Biochemist: The target is 4a-hydroxytetrahydrobiopterin dehydratase from Sessilibacter corallicola: MSQYSQMNERDIDQELSRLIGWIKIESEGIAKLEKVFSYRDYQQAVQSAQRVADLADEHNHHPLLIIEWGKLTVQWWTHSANGLSETDFNLARATDDLLFVPQ

The starting nanobody, numbered sequentially along its chain, is: QVQLQESGGGLVQPGGSLRLSCAASGSTSSIFSMGWYRQVPGKERELVATIRTDGGARFADSARGRFTISRGNAKNTVYLQMNNLKPEDTAVYYCWSLSLGKIVTDTWGQGTQVTVSS

Co-folded model of the target and the binder:
């Protein structure tokens, strides 16, 4: 089974329980992972979005990124699975580790 | 593939310290981050701490200030220094690694028991 195959609900719930701050949403019938990251200003959100974009390009798996003043929303899902795959959870963890900056 | 071997668990009194270590072997060049999760029987595994290859560390709230994580990149080893241990820190501690190579995947160690009791 591919790392891009659709996960069943039990596996989704288990993996979600191991994340902090990520939620499952449904958009147009497609399950996605979403987390909102907060920043002091717009430029910090833009810089963080660029780091996620670089990660996405490196692995040819791309999230939705929404940049607002002080805020970056990241959504991961697997288009070919019409939902969530193991790759989405691993990239959510990578996103957490990538964007963490000690205050 | 990556293989992980933990060590350093044991029994300690409240307020004591333990140092866990985890050695990675195999296909280690694509490791992006490593870290520790813990599990109390009947509950899900929860994050304790992770550390990126460049040394950036992330902690769960329960670990912040009491635990430190470090990494010897040349040895592919991570260490979790646990200080001021409390009974609620009792759990099986699992080493974890995330590889961002051609395949994006994670790997878990076998776990090491930490028991904090008076």
């Amino acid at each position: 089974m591919s790392q891009y195959s659709q996960m069943n609900e039990r596996d989704i719930d288990q993996e979600l329980s191991r994340l902090i701050g990520w939620i499952k949403i449904e958009s147009e019938g497609i399950a996605k992972l979403e987390k909102v990251f907060s920043y002091r200003d717009y430029q910090q959100a833009v810089q963080s979005a660029q780091r996620v974009a670089d990660l996405a390009d490196e692995h040819n798996h791309h999230p939705l990124l929404i940049i607002e003043w002080g805020k970056l929303t990241v959504q991961w899902w697997t288009h070919s699975a019409n939902g969530l795959s193991e790759t989405d959870f691993n990239l959510a963890r990578a996103t957490d580790d990538l964007l963490f900056v000690p205050q | 593939q990556v293989q992980l071997q933990e060590s350093g668990g044991g029994l300690v009194q409240p307020g004591g310290s333990l140092r866990l270590s985890c050695a990675a072997s195999g296909s280690t060049s694509s490791i992006f981050s490593m870290g520790w999760y813990r599990q109390v029987p009947g509950k899900e595994r929860e994050l304790v701490a992770t550390i990126r290859t460049d040394g950036g560390a992330r902690f769960a709230d329960s670990a912040r200030g009491r635990f430190t994580i470090s990494r010897g990149n040349a040895k592919n080893t991570v260490y979790l220094q646990m200080n001021n241990l409390k009974p609620e820190d009792t759990a099986v501690y699992y080493c974890w690694s995330l590889s961002l190579g051609k395949i994006v995947t994670d790997t878990w160690g076998q776990g090491t028991q930490v028991t904090v009791s008076s």

Structural biologist: All structures and binding outcomes here are computed, not measured.

Biochemist: What does F59W/I103K do?

Structural biologist: It is predicted to improve binding greatly. In CDR2, F59 has no steady partner, whereas the larger W59 lies against the target's F100 and P102. In CDR3, K103 rests on target Q3, which I103 only grazes. Either replacement could be responsible, and both enter the parent sequence.

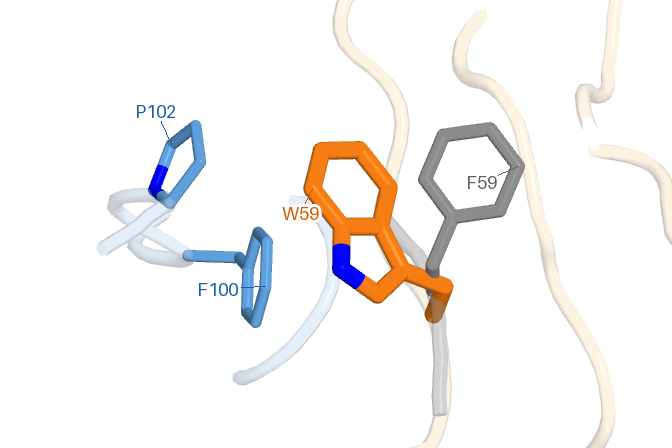
F59W beside target F100 and P102, with the old side chain gray, the new one orange and target residues blue. Throughout, dashed lines are the polar contacts of just the one model drawn; some don't hold up in repeat predictions, and the text doesn't count them.

Biochemist: How does R58D/G101R compare with that parent sequence?

Structural biologist: The mutant is far less likely to bind, by the model, and has no reliable pose. R58 in CDR2 normally forms salt bridges with target D96 and D97, so an aspartate would probably be repelled. The bulk added at CDR3 position 101 may also contribute.

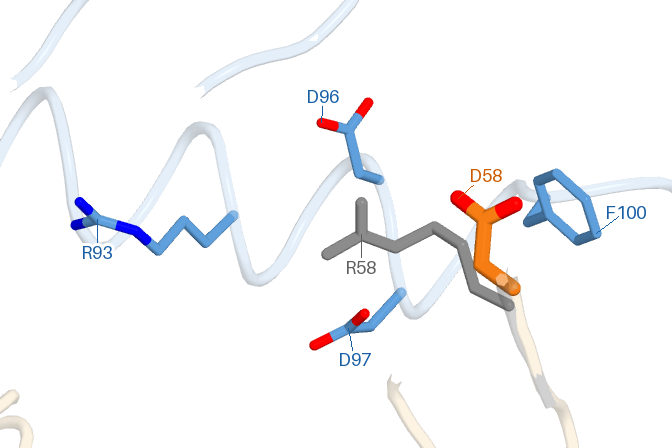
R58D, laid onto the earlier design's pose, with target R93, D96, D97 and F100.

Biochemist: And G101A on its own?

Structural biologist: Predicted binding is weaker. A101 makes a backbone hydrogen bond to target H59, which the glycine hardly reaches, but the binder's L98 loses contact with target R93. Perhaps the loop needs glycine's flexibility.

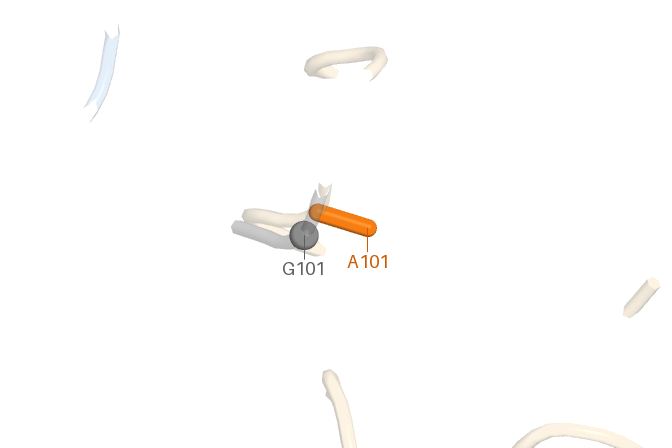
G101A, with no target residue near enough to be drawn.

Biochemist: What about V104I, also in CDR3?

Structural biologist: This is predicted to boost binding, and it joins the parent sequence. Isoleucine keeps valine's contacts with target H59 and L91 and its backbone hydrogen bond to N90. Its packing shifts from N90 to T87, and its backbone also bonds to Q3. The extra carbon probably fills the site better, although the binder's D106 loses a salt bridge to target R93.

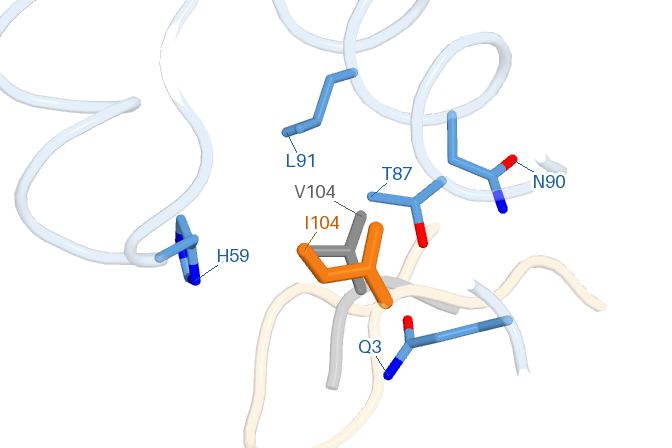
V104I among target Q3, H59, T87, N90 and L91.

Biochemist: In CDR2, what happens with R52T?

Structural biologist: It is predicted to impair binding. R52 sits near the target's like-charged R51, but it hydrogen-bonds to the backbone of D97 and lies against D97 and L98. Threonine keeps only the packing on D97. Arginine's reach seems to outweigh any repulsion.

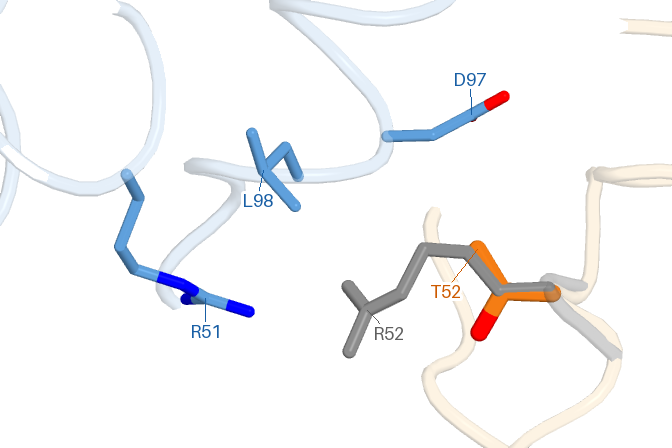
R52T with target R51, D97 and L98.

Biochemist: How does R58K fare?

Structural biologist: Predicted binding is much weaker, and the model finds no convincing pose. Besides its two salt bridges, R58 presses against target D96, D97 and F100. Lysine keeps the charge, so the site appears to need arginine's flat guanidinium group, which can donate hydrogen bonds in several directions.

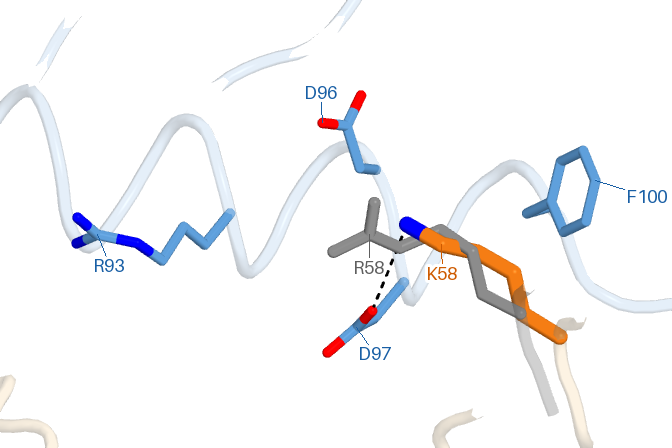
R58K with target R93, D96, D97 and F100.

Biochemist: What comes of W96Y/D106S in CDR3?

Structural biologist: The mutant is more likely to bind, by the model, and becomes the parent sequence. Y96 leans on target R93 as tryptophan does. S106 hydrogen-bonds to target N90, where aspartate only brushes N90 and R93. The framework's E44 also gains a salt bridge to target R18. I can't separate the two replacements' contributions.

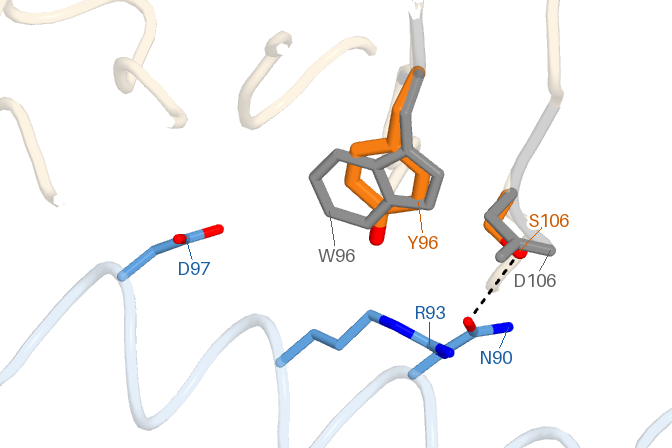
W96Y/D106S with target N90, R93 and D97.

Biochemist: Over in CDR1, what does F32L do?

Structural biologist: It is predicted to diminish binding sharply. Leucine touches target A94 and L98 just as phenylalanine does, so those contacts don't explain the drop. Elsewhere, the salt bridges from binder E44 to target R18 and binder R58 to target D96 disappear. The phenyl ring may help seat the whole nanobody.

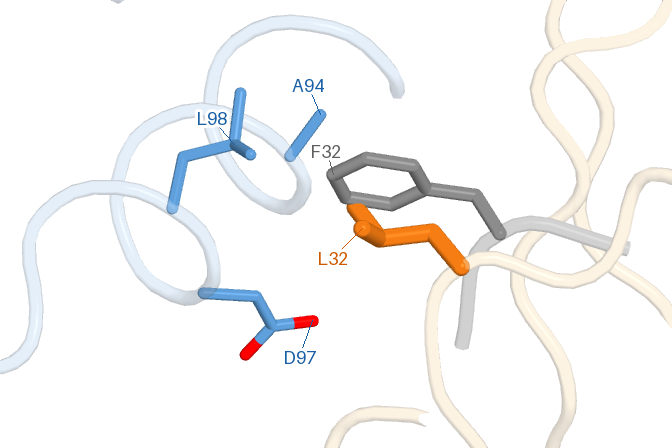
F32L with target A94, D97 and L98.

Biochemist: And S33L/L100S?

Structural biologist: Predicted binding is far weaker. S33 in CDR1 hydrogen-bonds to target D97, whereas leucine can only rest against that carboxylate. In CDR3, L100 lies on target H59, which the smaller serine scarcely reaches. Either loss could matter, even though binder R52 gains a salt bridge to D97.

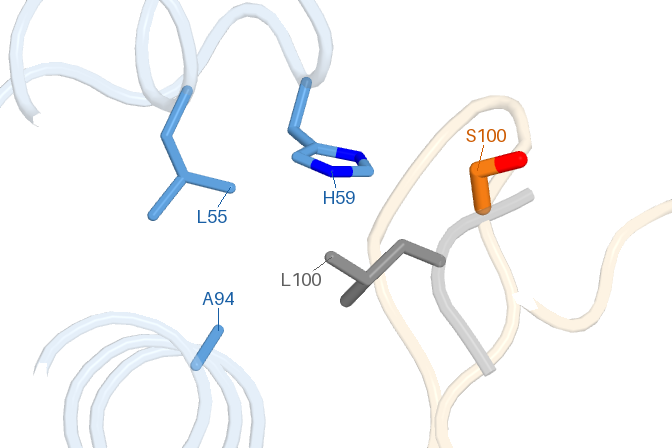
L100S with target L55, H59 and A94.

Biochemist: What is the result for T50S/L98I?

Structural biologist: The pair is predicted to impair binding. In CDR2, serine preserves threonine's hydrogen bond to target D97. In CDR3, L98 spans target N90, R93 and A94, but isoleucine meets only R93. Branching nearer the backbone may fit this helix face less well, though T50S could share the blame.

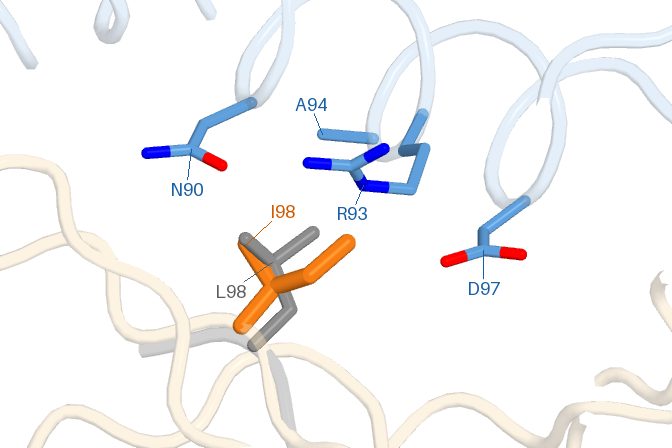
L98I with target N90, R93, A94 and D97.

Biochemist: What about T50V/W59F?

Structural biologist: By the model, this mutant is much less likely to bind. Valine resembles threonine but lacks the hydroxyl, so it loses the bond to target D97 and touches target F100 instead. F59 contacts target Q103 in place of tryptophan's partners, F100 and P102. Both changes are plausible causes.

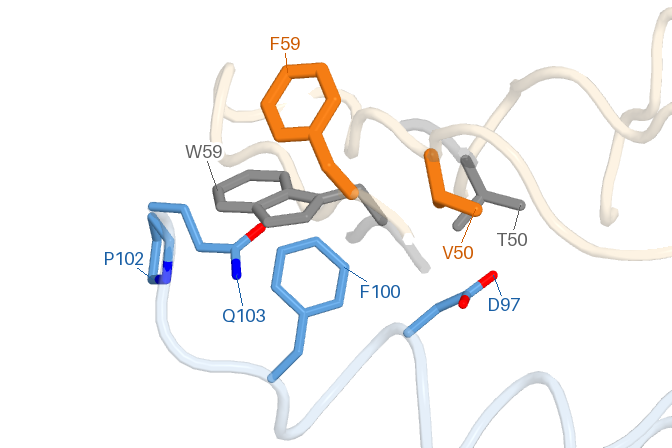
T50V/W59F with target D97, F100, P102 and Q103.

Biochemist: How does the binder respond to L98Y?

Structural biologist: Predicted binding falls steeply. Tyrosine adds hydrogen bonds to target D97 and the backbone of R93 and A94. However, it gives up leucine's contact with target N90, and binder I104 and S106 both lose their hydrogen bonds to that residue. The larger ring probably displaces the rest of CDR3.

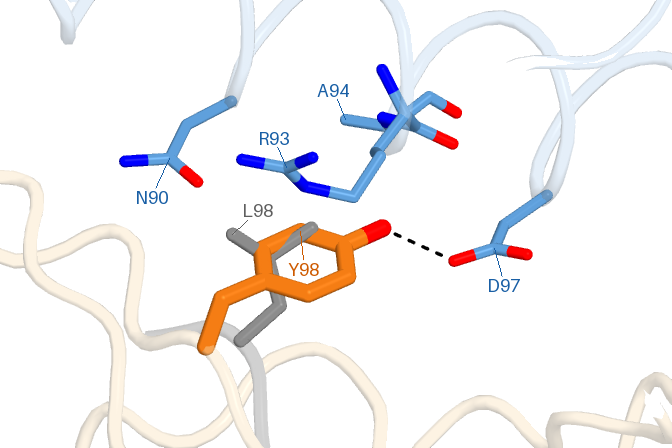
L98Y with target N90, R93, A94 and D97.

Biochemist: What if F32L is paired with T50G?

Structural biologist: F32L/T50G is predicted to impair binding severely. L32 keeps target A94 but trades L98 for D97, while G50 has no side chain to bond with D97. Since F32L alone already brings a large predicted loss, the cost of glycine is unclear.

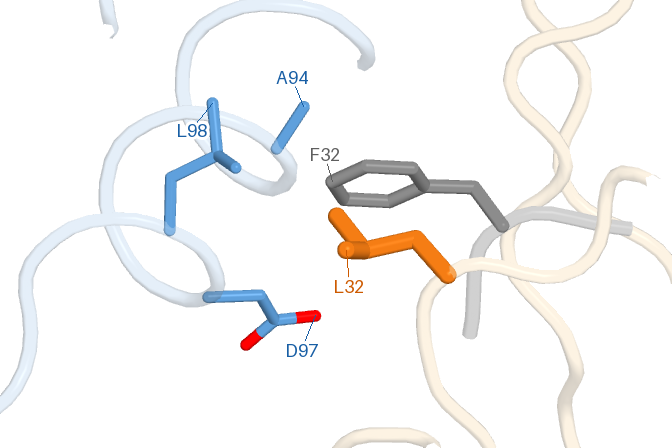
F32L in the double mutant, with target A94, D97 and L98.

Biochemist: And T50H/I104F?

Structural biologist: Predicted binding is much weaker. H50 still hydrogen-bonds to target D97. F104 keeps the backbone bonds to target Q3 and N90 and touches H59, T87, N90 and L91. Binder E44 loses its salt bridge to target R18, but the local contacts don't explain the result. Either ring may be too bulky.

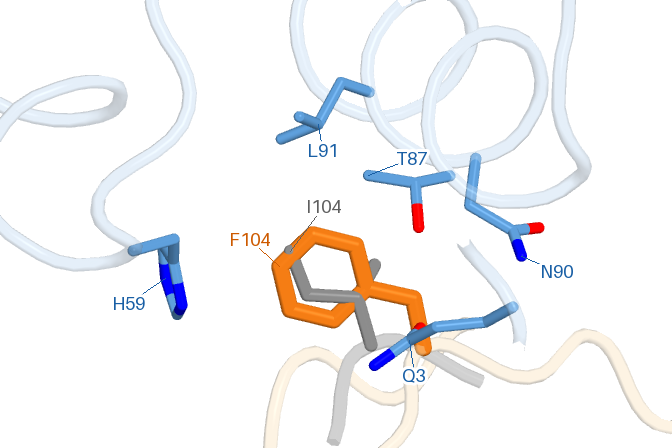
I104F among target Q3, H59, T87, N90 and L91.

Biochemist: What does the model make of F32P/I104L?

Structural biologist: The mutant is far less likely to bind, by the model, and no dependable pose emerges. Proline removes the ring that covers target A94 and L98 and may distort CDR1. Leucine changes the shape presented to target H59, N90 and L91. Without a pose, both explanations are conjecture.

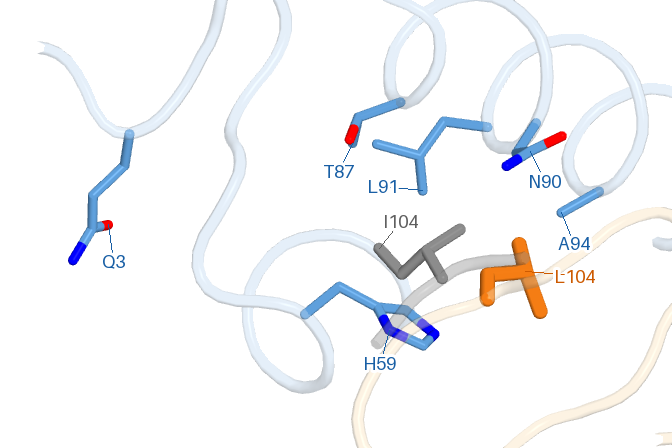
I104L with target Q3, H59, T87, N90, L91 and A94.

Biochemist: How about K102S/I104Y in CDR3?

Structural biologist: It is predicted to diminish binding greatly. Position 102 only skims target Q3 with either side chain. Y104 retains isoleucine's contacts, reaches target T87 and hydrogen-bonds to the backbone of H59, so the contacts offer no explanation. An aromatic ring may fit poorly, but the lost lysine could matter too.

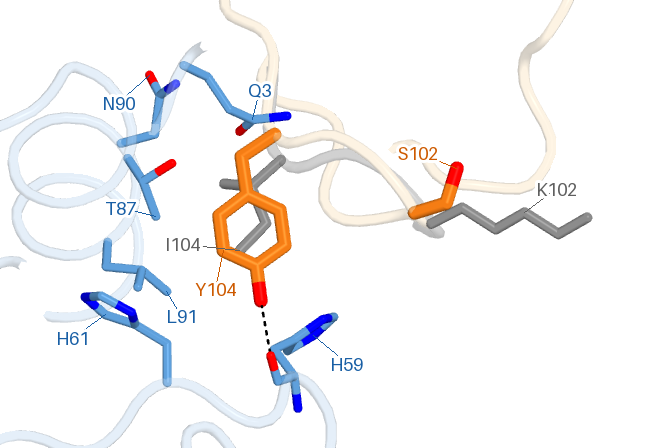
K102S/I104Y with target Q3, H59, T87, N90 and L91.

Biochemist: And F32Y/R58Q?

Structural biologist: Predicted binding is far weaker. Y32 touches target A94 but no longer L98. Neutral Q58 keeps only target F100, losing the salt bridges to D96 and D97. That fits a need for arginine, although the tyrosine may add to the loss.

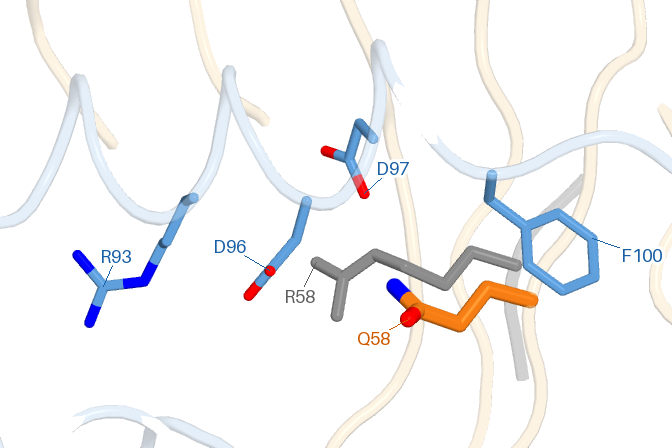
R58Q with target R93, D96, D97 and F100.

Biochemist: Which design is best overall?

Structural biologist: The parent sequence carrying F59W/W96Y/I103K/V104I/D106S. Its modelled interface is confident, and its predicted binding is far stronger than at the start: QVQLQESGGGLVQPGGSLRLSCAASGSTSSIFSMGWYRQVPGKERELVATIRTDGGARWADSARGRFTISRGNAKNTVYLQMNNLKPEDTAVYYCYSLSLGKKITSTWGQGTQVTVSS

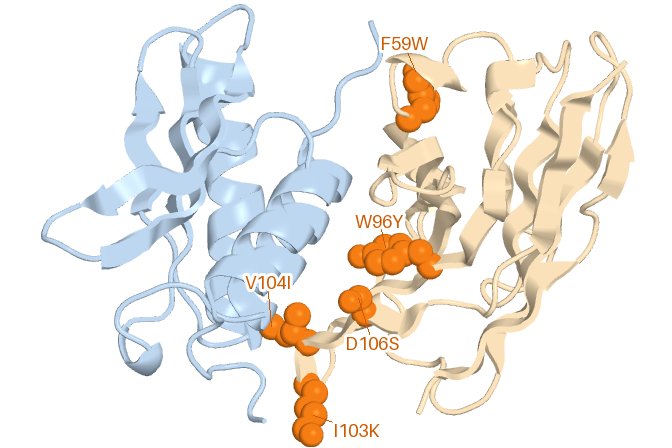
The whole final complex, with the target pale blue, the binder pale orange and side chains that differ from the start as orange spheres.

Biochemist: What does this target want from a binder?

Structural biologist: The predictions favor polar partners around target D96 and D97: arginine at binder position 58 for both salt bridges, small hydroxyl side chains at 33 and 50, and arginine at 52 to reach D97's backbone.

Around these, they favor closely fitted nonpolar side chains. Binder F32 covers target A94 and L98, binder L98 spans N90, R93 and A94, and I104 sits against H59, N90 and L91. Glycine is preferred to alanine at binder position 101. W59 against target F100 and P102, K103 by Q3, Y96 on R93 and S106 bonded to N90 are also favored, though they arrive in pairs.

The predictions argue against replacing binder R58, even with lysine, or swapping F32 for leucine. They disfavor tyrosine at 98 and, less certainly, aromatic rings at 104. Extra hydrogen bonds alone don't ensure stronger predicted binding, especially when neighboring contacts are lost.